# Tuning a nanobody against a DUF2703 protein

The starting design was a 115-residue nanobody set against a largely helical surface of a DUF2703 domain-containing protein from Desulfobacca acetoxidans.

Target sequence: MKQVKTIKITWERLVDDKGETCDRCRDTEIELDKAVRFLEKSLAPGGVHFSVEKRGLNFAEFSQDPSRSNRLWIDGRPLEKWVRAEVGQSPCWGPCQGAECRTLEVNGTIHETIPAELIIKAGLLAVQRQVKKLSGKHP

Starting nanobody: QVQLVESGGALVQPGGSLRLSCAASGFDFPFAYVRWYRQAPGKEREWVAGMLIVLSLISYEDSVKGRFTISRDDARNTVYLQMNSLKPEDTAVYYCNVEFPDEYWGQGTQVTVSS

Modelled complex:
């Protein structure tokens, strides 16, 4: 694994002019930080590293497309692709002002907050994919 | 509900072998980080071996390299620790630990290496 690239995680969410976001995004940040700690700890023996970029959307950008808020990419690929989740929507309040905000559905469970477990699974699958590419293994 | 059940601890003579098992349930086994720890009387709990299941990423503490082997049975959601060339210094309670992302401990299984 010592030739695996740094895995980039990008997270994008609404940030208002006071620097606040909705509850589901605030809770998702806690889950993301937890997931990154796990991934760095468990993959340290393999020399795998992660970089995290947290992007803010202002309200004008959010209003044009609320589904852009609370979106995650791992290694350039949307989280829902990694874990075979369906993207949905539900009303969210506070800074989101009742907009239809992003949800993920996995195995019949709808997640407004993205749980650390899904982020970890996607991170591990991303590493697994890079390992397969480096070995040149063909299915 | 996460559950971890260790088994296989026994009394064995120096130079002998044992296989410990950690049967796990209540989490997504392939994505877990599973570790073995041990604690001898009057000492701190120490890490022995670990496996990140999905990647088969395995590591060992130096004193057990070449003598202990960690493995798994995916169909049974079970991780094993094969312990060979056992020494009196290996006498301890052996614990299974799982992280995903929260940490869980088993109750332990006693290994005694004595003449």
């Amino acid at each position: 694994m010592k030739q695996v690239k740094t895995i980039k995680i990008t997270w994008e969410r609404l940030v208002d002019d006071k620097g606040e976001t909705c509850d589901r995004c605030r809770d998702t940040e806690i889950e993301l930080d937890k997931a990154v700690r796990f991934l760095e700890k468990s993959l340290a023996p393999g020399g795998v590293h992660f970089s995290v970029e947290k992007r803010g959307l202002n309200f004008a950008e959010f209003s044009q497309d609320p589904s852009r808020s609370n979106r995650l990419w791992i290694d350039g690929r949307p989280l829902e692709k990694w874990v075979r989740a369906e993207v949905g929507q539900s009303p969210c309040w506070g800074p989101c002002q009742g907009a239809e905000c992003r949800t993920l559905e996995v195995n019949g469970t709808i997640h407004e907050t993205i749980p650390a477990e899904l982020i970890i699974k996607a991170g591990l699958l991303a590493v697994q994919r890079q390992v397969k590419k480096l070995s040149g293994k063909h299915p | 509900q996460v559950q971890l059940v260790e088994s296989g601890g026994a009394l064995v003579q120096p130079g002998g072998s044992l296989r410990l098992s950690c049967a796990a349930s209540g989490f997504d086994f392939p994505f877990a980080y599973v570790r073995w720890y041990r604690q001898a009387p009057g000492k701190e709990r120490e890490w022995v071996a670990g496996m990140l299941i999905v990647l088969s990423l395995i590591s060992y503490e130096d004193s057990v390299k070449g003598r202990f082997t960690i493995s798994r049975d995916d169909a049974r959601n079970t991780v094993y620790l094969q312990m060979n060339s056992l020494k009196p210094e290996d006498t301890a309670v052996y614990y299974c630990n799982v992280e995903f992302p929260d940490e869980y401990w088993g109750q332990g299984t006693q290994v005694t290496v004595s003449s």

Residues are numbered sequentially along each chain, not by an antibody scheme. Every structure and outcome here is a computed prediction, untested by experiment.

In CDR1, Asp28 and Phe31 met target Lys121, Phe31 also reached target Leu124 and Leu125, and Tyr33 lay against target Phe38 and Ser42. CDR2 laid Leu52, Val54, Leu55 and Leu57 on a mostly hydrophobic patch including target Met1, Leu43, Leu124 and Val127. In CDR3, Phe100 and Pro101 rested on target Ile120, while Glu99 and Asp102 formed salt bridges with target Lys41 and Lys34, respectively.

Each variant was built on and compared with the template, the best design so far. All mutations were in the nanobody.

## 1. Positions 55 and 100

Mutating leucine 55 to threonine and phenylalanine 100 to isoleucine merited a look, because it greatly impaired predicted binding. Leu55 had touched target Met1, Val127 and Gln128, and Phe100 target Glu117, Ile120 and Lys121. The variant had no reliable pose, and neither mutation could be blamed alone.

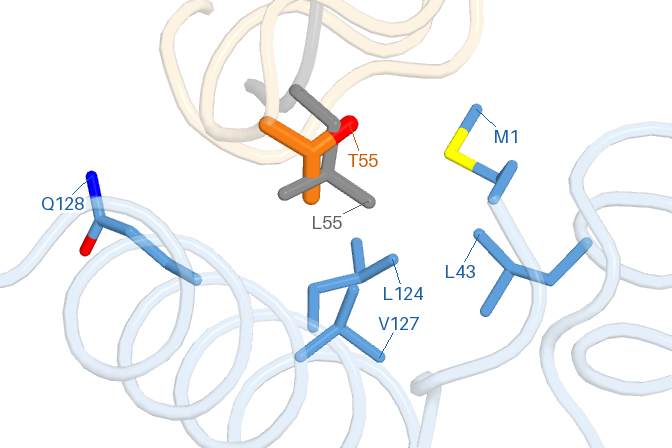
Leucine 55 to threonine near target Met1, Val127 and Gln128, with the old side chain gray, the new one orange and target residues blue. These views use one predicted model apiece and draw its polar contacts as dashes; the text follows the consensus of the predictions, so the two can differ.

## 2. Positions 99 and 101

Changing glutamate 99 to tryptophan and proline 101 to tyrosine yielded a binder predicted to grip far less firmly. Trp99 lay against target Phe38 and Lys41 but could not keep the salt bridge. Tyr101 traded target Lys34 for Ala116 and Glu117. Either the lost charge or the added bulk may have hurt.

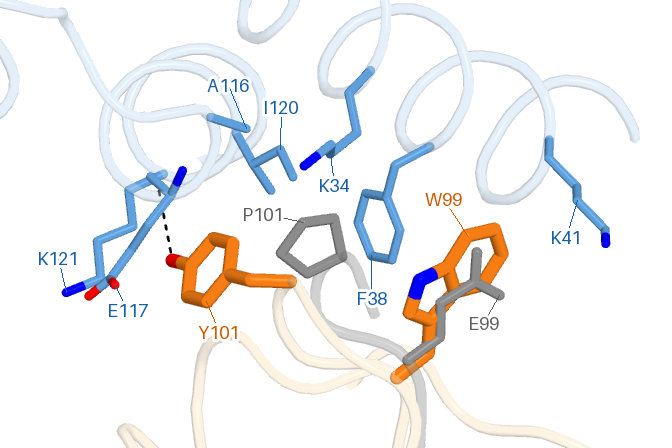
Glutamate 99 to tryptophan and proline 101 to tyrosine, with target Lys34, Phe38, Lys41 and Ile120.

## 3. Position 33

Tyrosine 33 to asparagine left the binder about equally potent in the model. Asn33 still touched target Phe38 and replaced packing on target Ser42 with a hydrogen bond, perhaps offsetting a few lost CDR2 contacts. The template kept tyrosine.

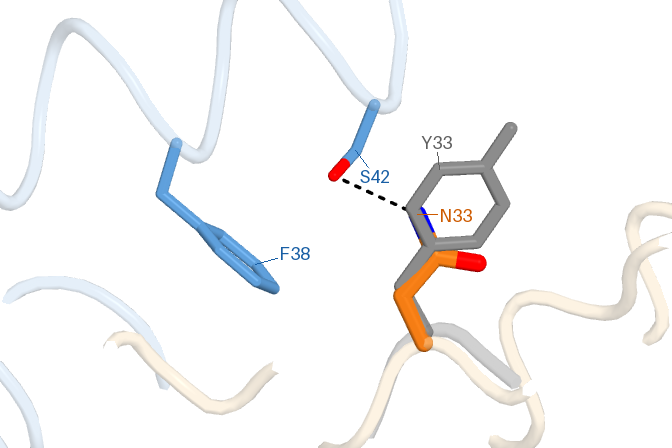
Tyrosine 33 to asparagine beside target Phe38 and Ser42.

## 4. Positions 33 and 101

Tyrosine 33 to arginine with proline 101 to glycine deserved attention, because the pair impaired predicted binding. Arg33 hydrogen-bonded to target Ser42 but brought positive charge close to target Lys41. Gly101 only grazed target Lys34 and Ile120, where proline had packed. Either could have contributed.

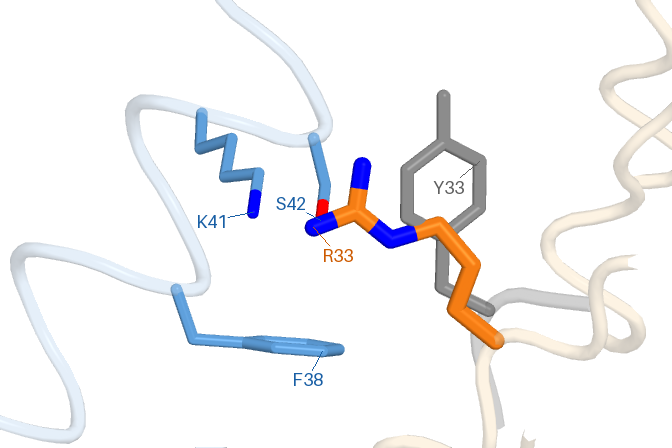
Tyrosine 33 to arginine among target Phe38, Lys41 and Ser42.

## 5. Position 101

Proline 101 to glutamine gave a much looser predicted grip. Glutamine made only glancing contacts, losing the packing on target Lys34 and Ile120, and several CDR2 contacts disappeared. Proline's rigid ring may have held CDR3 in a suitable shape.

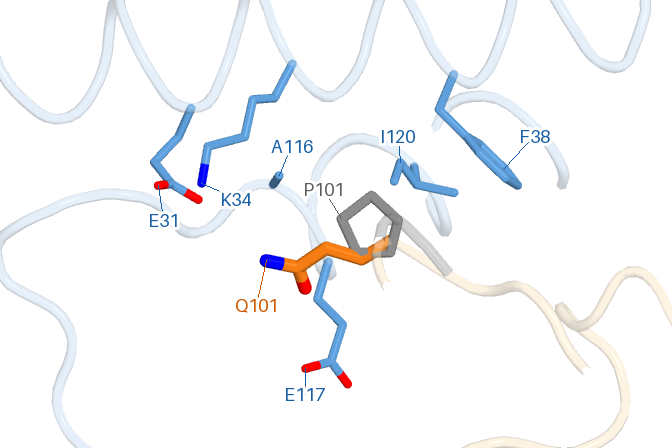
Proline 101 to glutamine near target Lys34, Phe38 and Ile120.

## 6. Position 55

Leucine 55 to lysine was expected to make the binder far less potent. No dependable pose emerged, so new contacts could not be read. Target Met1 and Val127 probably suited a hydrophobic neighbor, consistent with the earlier variant carrying polar threonine here.

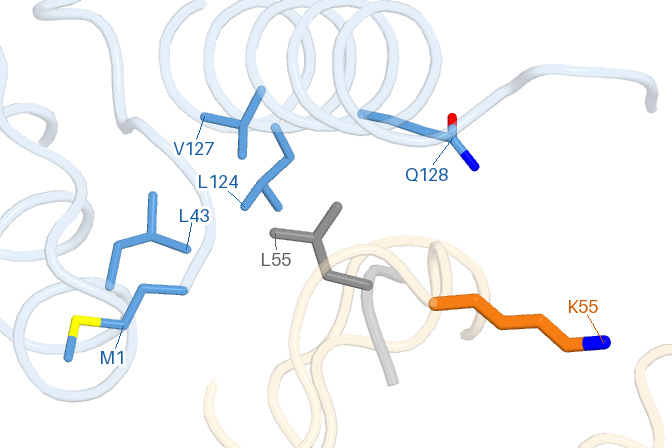
Leucine 55 to lysine beside target Met1, Leu43, Val127 and Gln128.

## 7. Position 101

Proline 101 to glutamate was worth examining, because it weakened modelled binding. Glu101 gained a salt bridge with target Lys34, but left target Ile120 and approached the acidic target residues Glu31 and Glu117. Repulsion and the loss of proline's rigidity plausibly outweighed the new bridge.

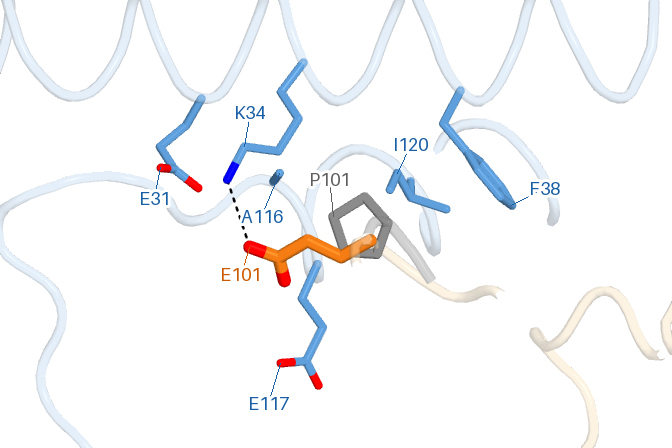
Proline 101 to glutamate among target Glu31, Lys34 and Glu117.

## 8. Position 100

Phenylalanine 100 to asparagine produced a binder predicted to hold about as firmly as the template. Packing on target Glu117, Ile120 and Lys121 gave way to faint contacts, while binder Pro101 picked up target Ala116. The contacts did not explain this tolerance. The template kept phenylalanine.

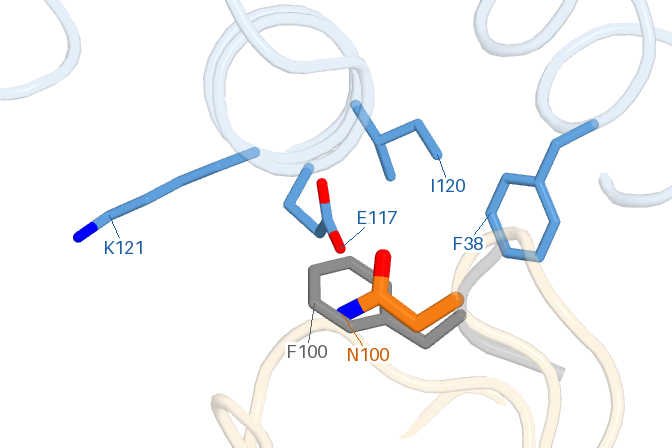
Phenylalanine 100 to asparagine near target Phe38, Glu117, Ile120 and Lys121.

## 9. Position 99

Glutamate 99 to valine lowered the binder's expected potency. Valine still touched target Phe38 but, like tryptophan earlier, could not pair with target Lys41. That salt bridge probably mattered, especially with the binder's positively charged Arg35 near the same lysine.

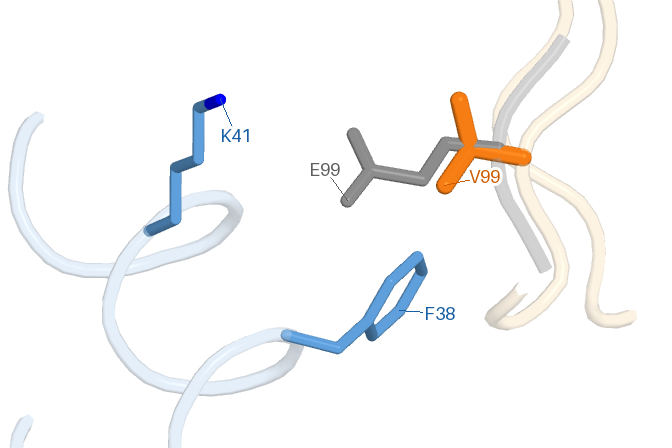
Glutamate 99 to valine beside target Phe38 and Lys41.

## 10. Position 28

Aspartate 28 to arginine was of interest, because it improved predicted binding. The salt bridge with target Lys121 vanished, and Arg28 found no lasting partner. However, binder Tyr33 gained target Lys41 and binder Phe100 gained target Phe38, so the benefit may have come indirectly from a shifted pose. This variant became the template.

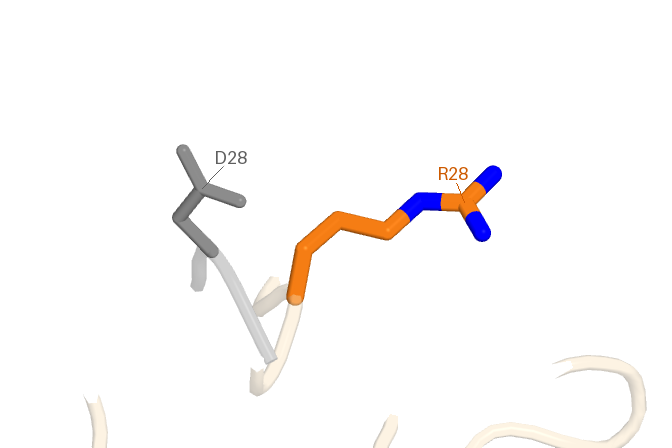
Aspartate 28 to arginine, with the old binder laid onto the new pose and no target residue close enough to draw.

## 11. Position 54

Valine 54 to leucine yielded a firmer predicted grip. The longer side chain kept target Leu124 and reached target Gln128, presumably covering more of that helix, although binder Pro101 lost target Ile120. Leu54 joined the template.

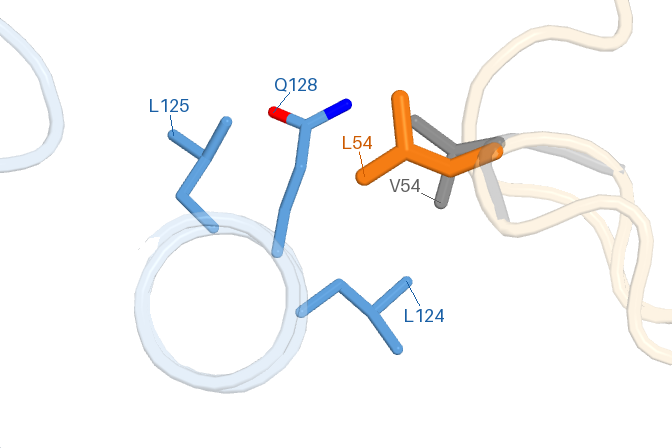
Valine 54 to leucine against target Leu124, Leu125 and Gln128.

## 12. Position 100

Phenylalanine 100 to threonine made the binder much less potent in the model. The ring had by then spanned target Phe38, Glu117, Ile120 and Lys121, whereas threonine just brushed the first two. Since asparagine had been tolerated, size alone was not the explanation. The ring may have mattered more in this template, or threonine's branching near the backbone may have disturbed the loop.

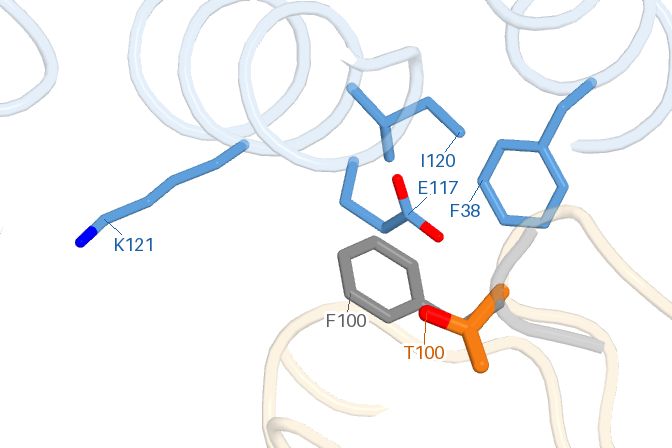
Phenylalanine 100 to threonine among target Phe38, Glu117, Ile120 and Lys121.

## 13. Positions 28 and 31

Arginine 28 to glutamate with phenylalanine 31 to tryptophan merited a look, because together they strengthened predicted binding. Glu28 restored a salt bridge with target Lys121, and Trp31 set a larger ring on the same target residues as before: Lys121, Leu124 and Leu125. Binder Glu103 also paired with target Lys41, while Leu54 lost target Gln128. The mutations' shares could not be separated, and both entered the template.

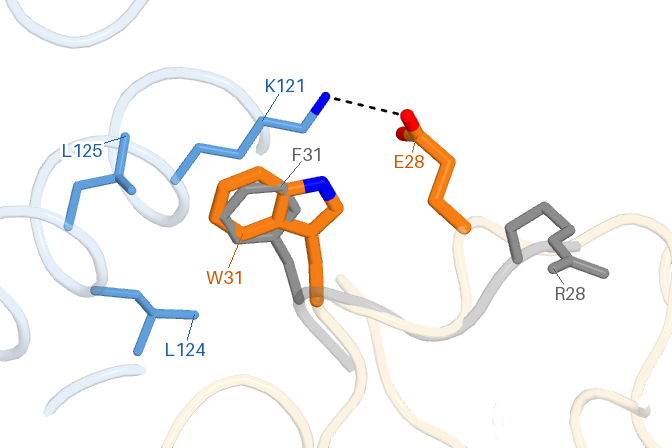
Arginine 28 to glutamate and phenylalanine 31 to tryptophan beside target Lys121, Leu124 and Leu125.

## 14. Position 33

Tyrosine 33 to arginine, this time alone, gave a far weaker predicted grip. Arginine touched target Phe38, Lys41 and Ser42 as tyrosine had, but binder Leu57 lost target Leu43, Pro45 and Gly46. Given that neutral asparagine had been tolerated, repulsion from target Lys41 was the likely cause.

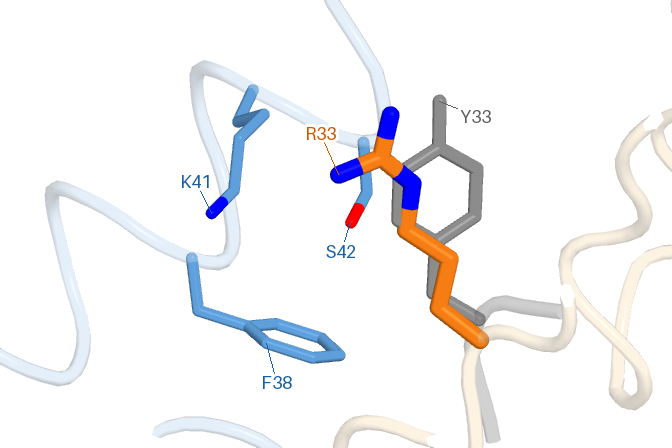
Tyrosine 33 to arginine next to target Phe38, Lys41 and Ser42.

## 15. Position 102

Aspartate 102 to glutamate left expected potency about the same. Both acids formed a salt bridge with target Lys34, whose flexible side chain could presumably accommodate either length. The template kept aspartate.

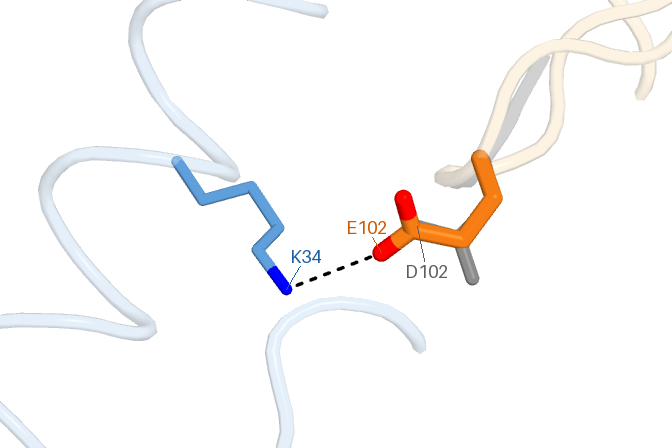
Aspartate 102 to glutamate beside target Lys34.

## What the target wants from a binder

The best design was variant 13, which differed from the start by aspartate 28 to glutamate, phenylalanine 31 to tryptophan and valine 54 to leucine. It was predicted to bind far better than the start, with a confidently modelled interface.

Final nanobody: QVQLVESGGALVQPGGSLRLSCAASGFEFPWAYVRWYRQAPGKEREWVAGMLILLSLISYEDSVKGRFTISRDDARNTVYLQMNSLKPEDTAVYYCNVEFPDEYWGQGTQVTVSS

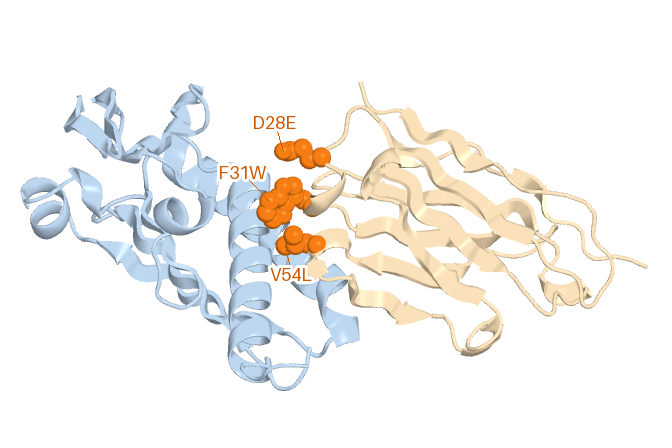
The final complex, with the target pale blue, the binder pale orange and side chains differing from the start as orange spheres.

The predictions favored hydrophobic cover for the patch around target Met1, Leu43, Leu124 and Val127, notably binder Leu54 and Leu55. Leu52 and Leu57 shared that surface but were never varied. In CDR3, they favored proline at 101, and phenylalanine was the safest choice at 100.

Around this packing, the predictions favored acids facing the target's lysines: binder Glu99, joined by Glu103, at Lys41, and either acid at position 102 for Lys34. Glu28 and Trp31 were favored as a pair near target Lys121, though an acid at 28 was not essential. Position 33 accepted neutral tyrosine or asparagine.

The predictions argued against positive charge at binder positions 33 and 55, removing the acid at 99, threonine at 100 and replacing Pro101, even to gain a salt bridge.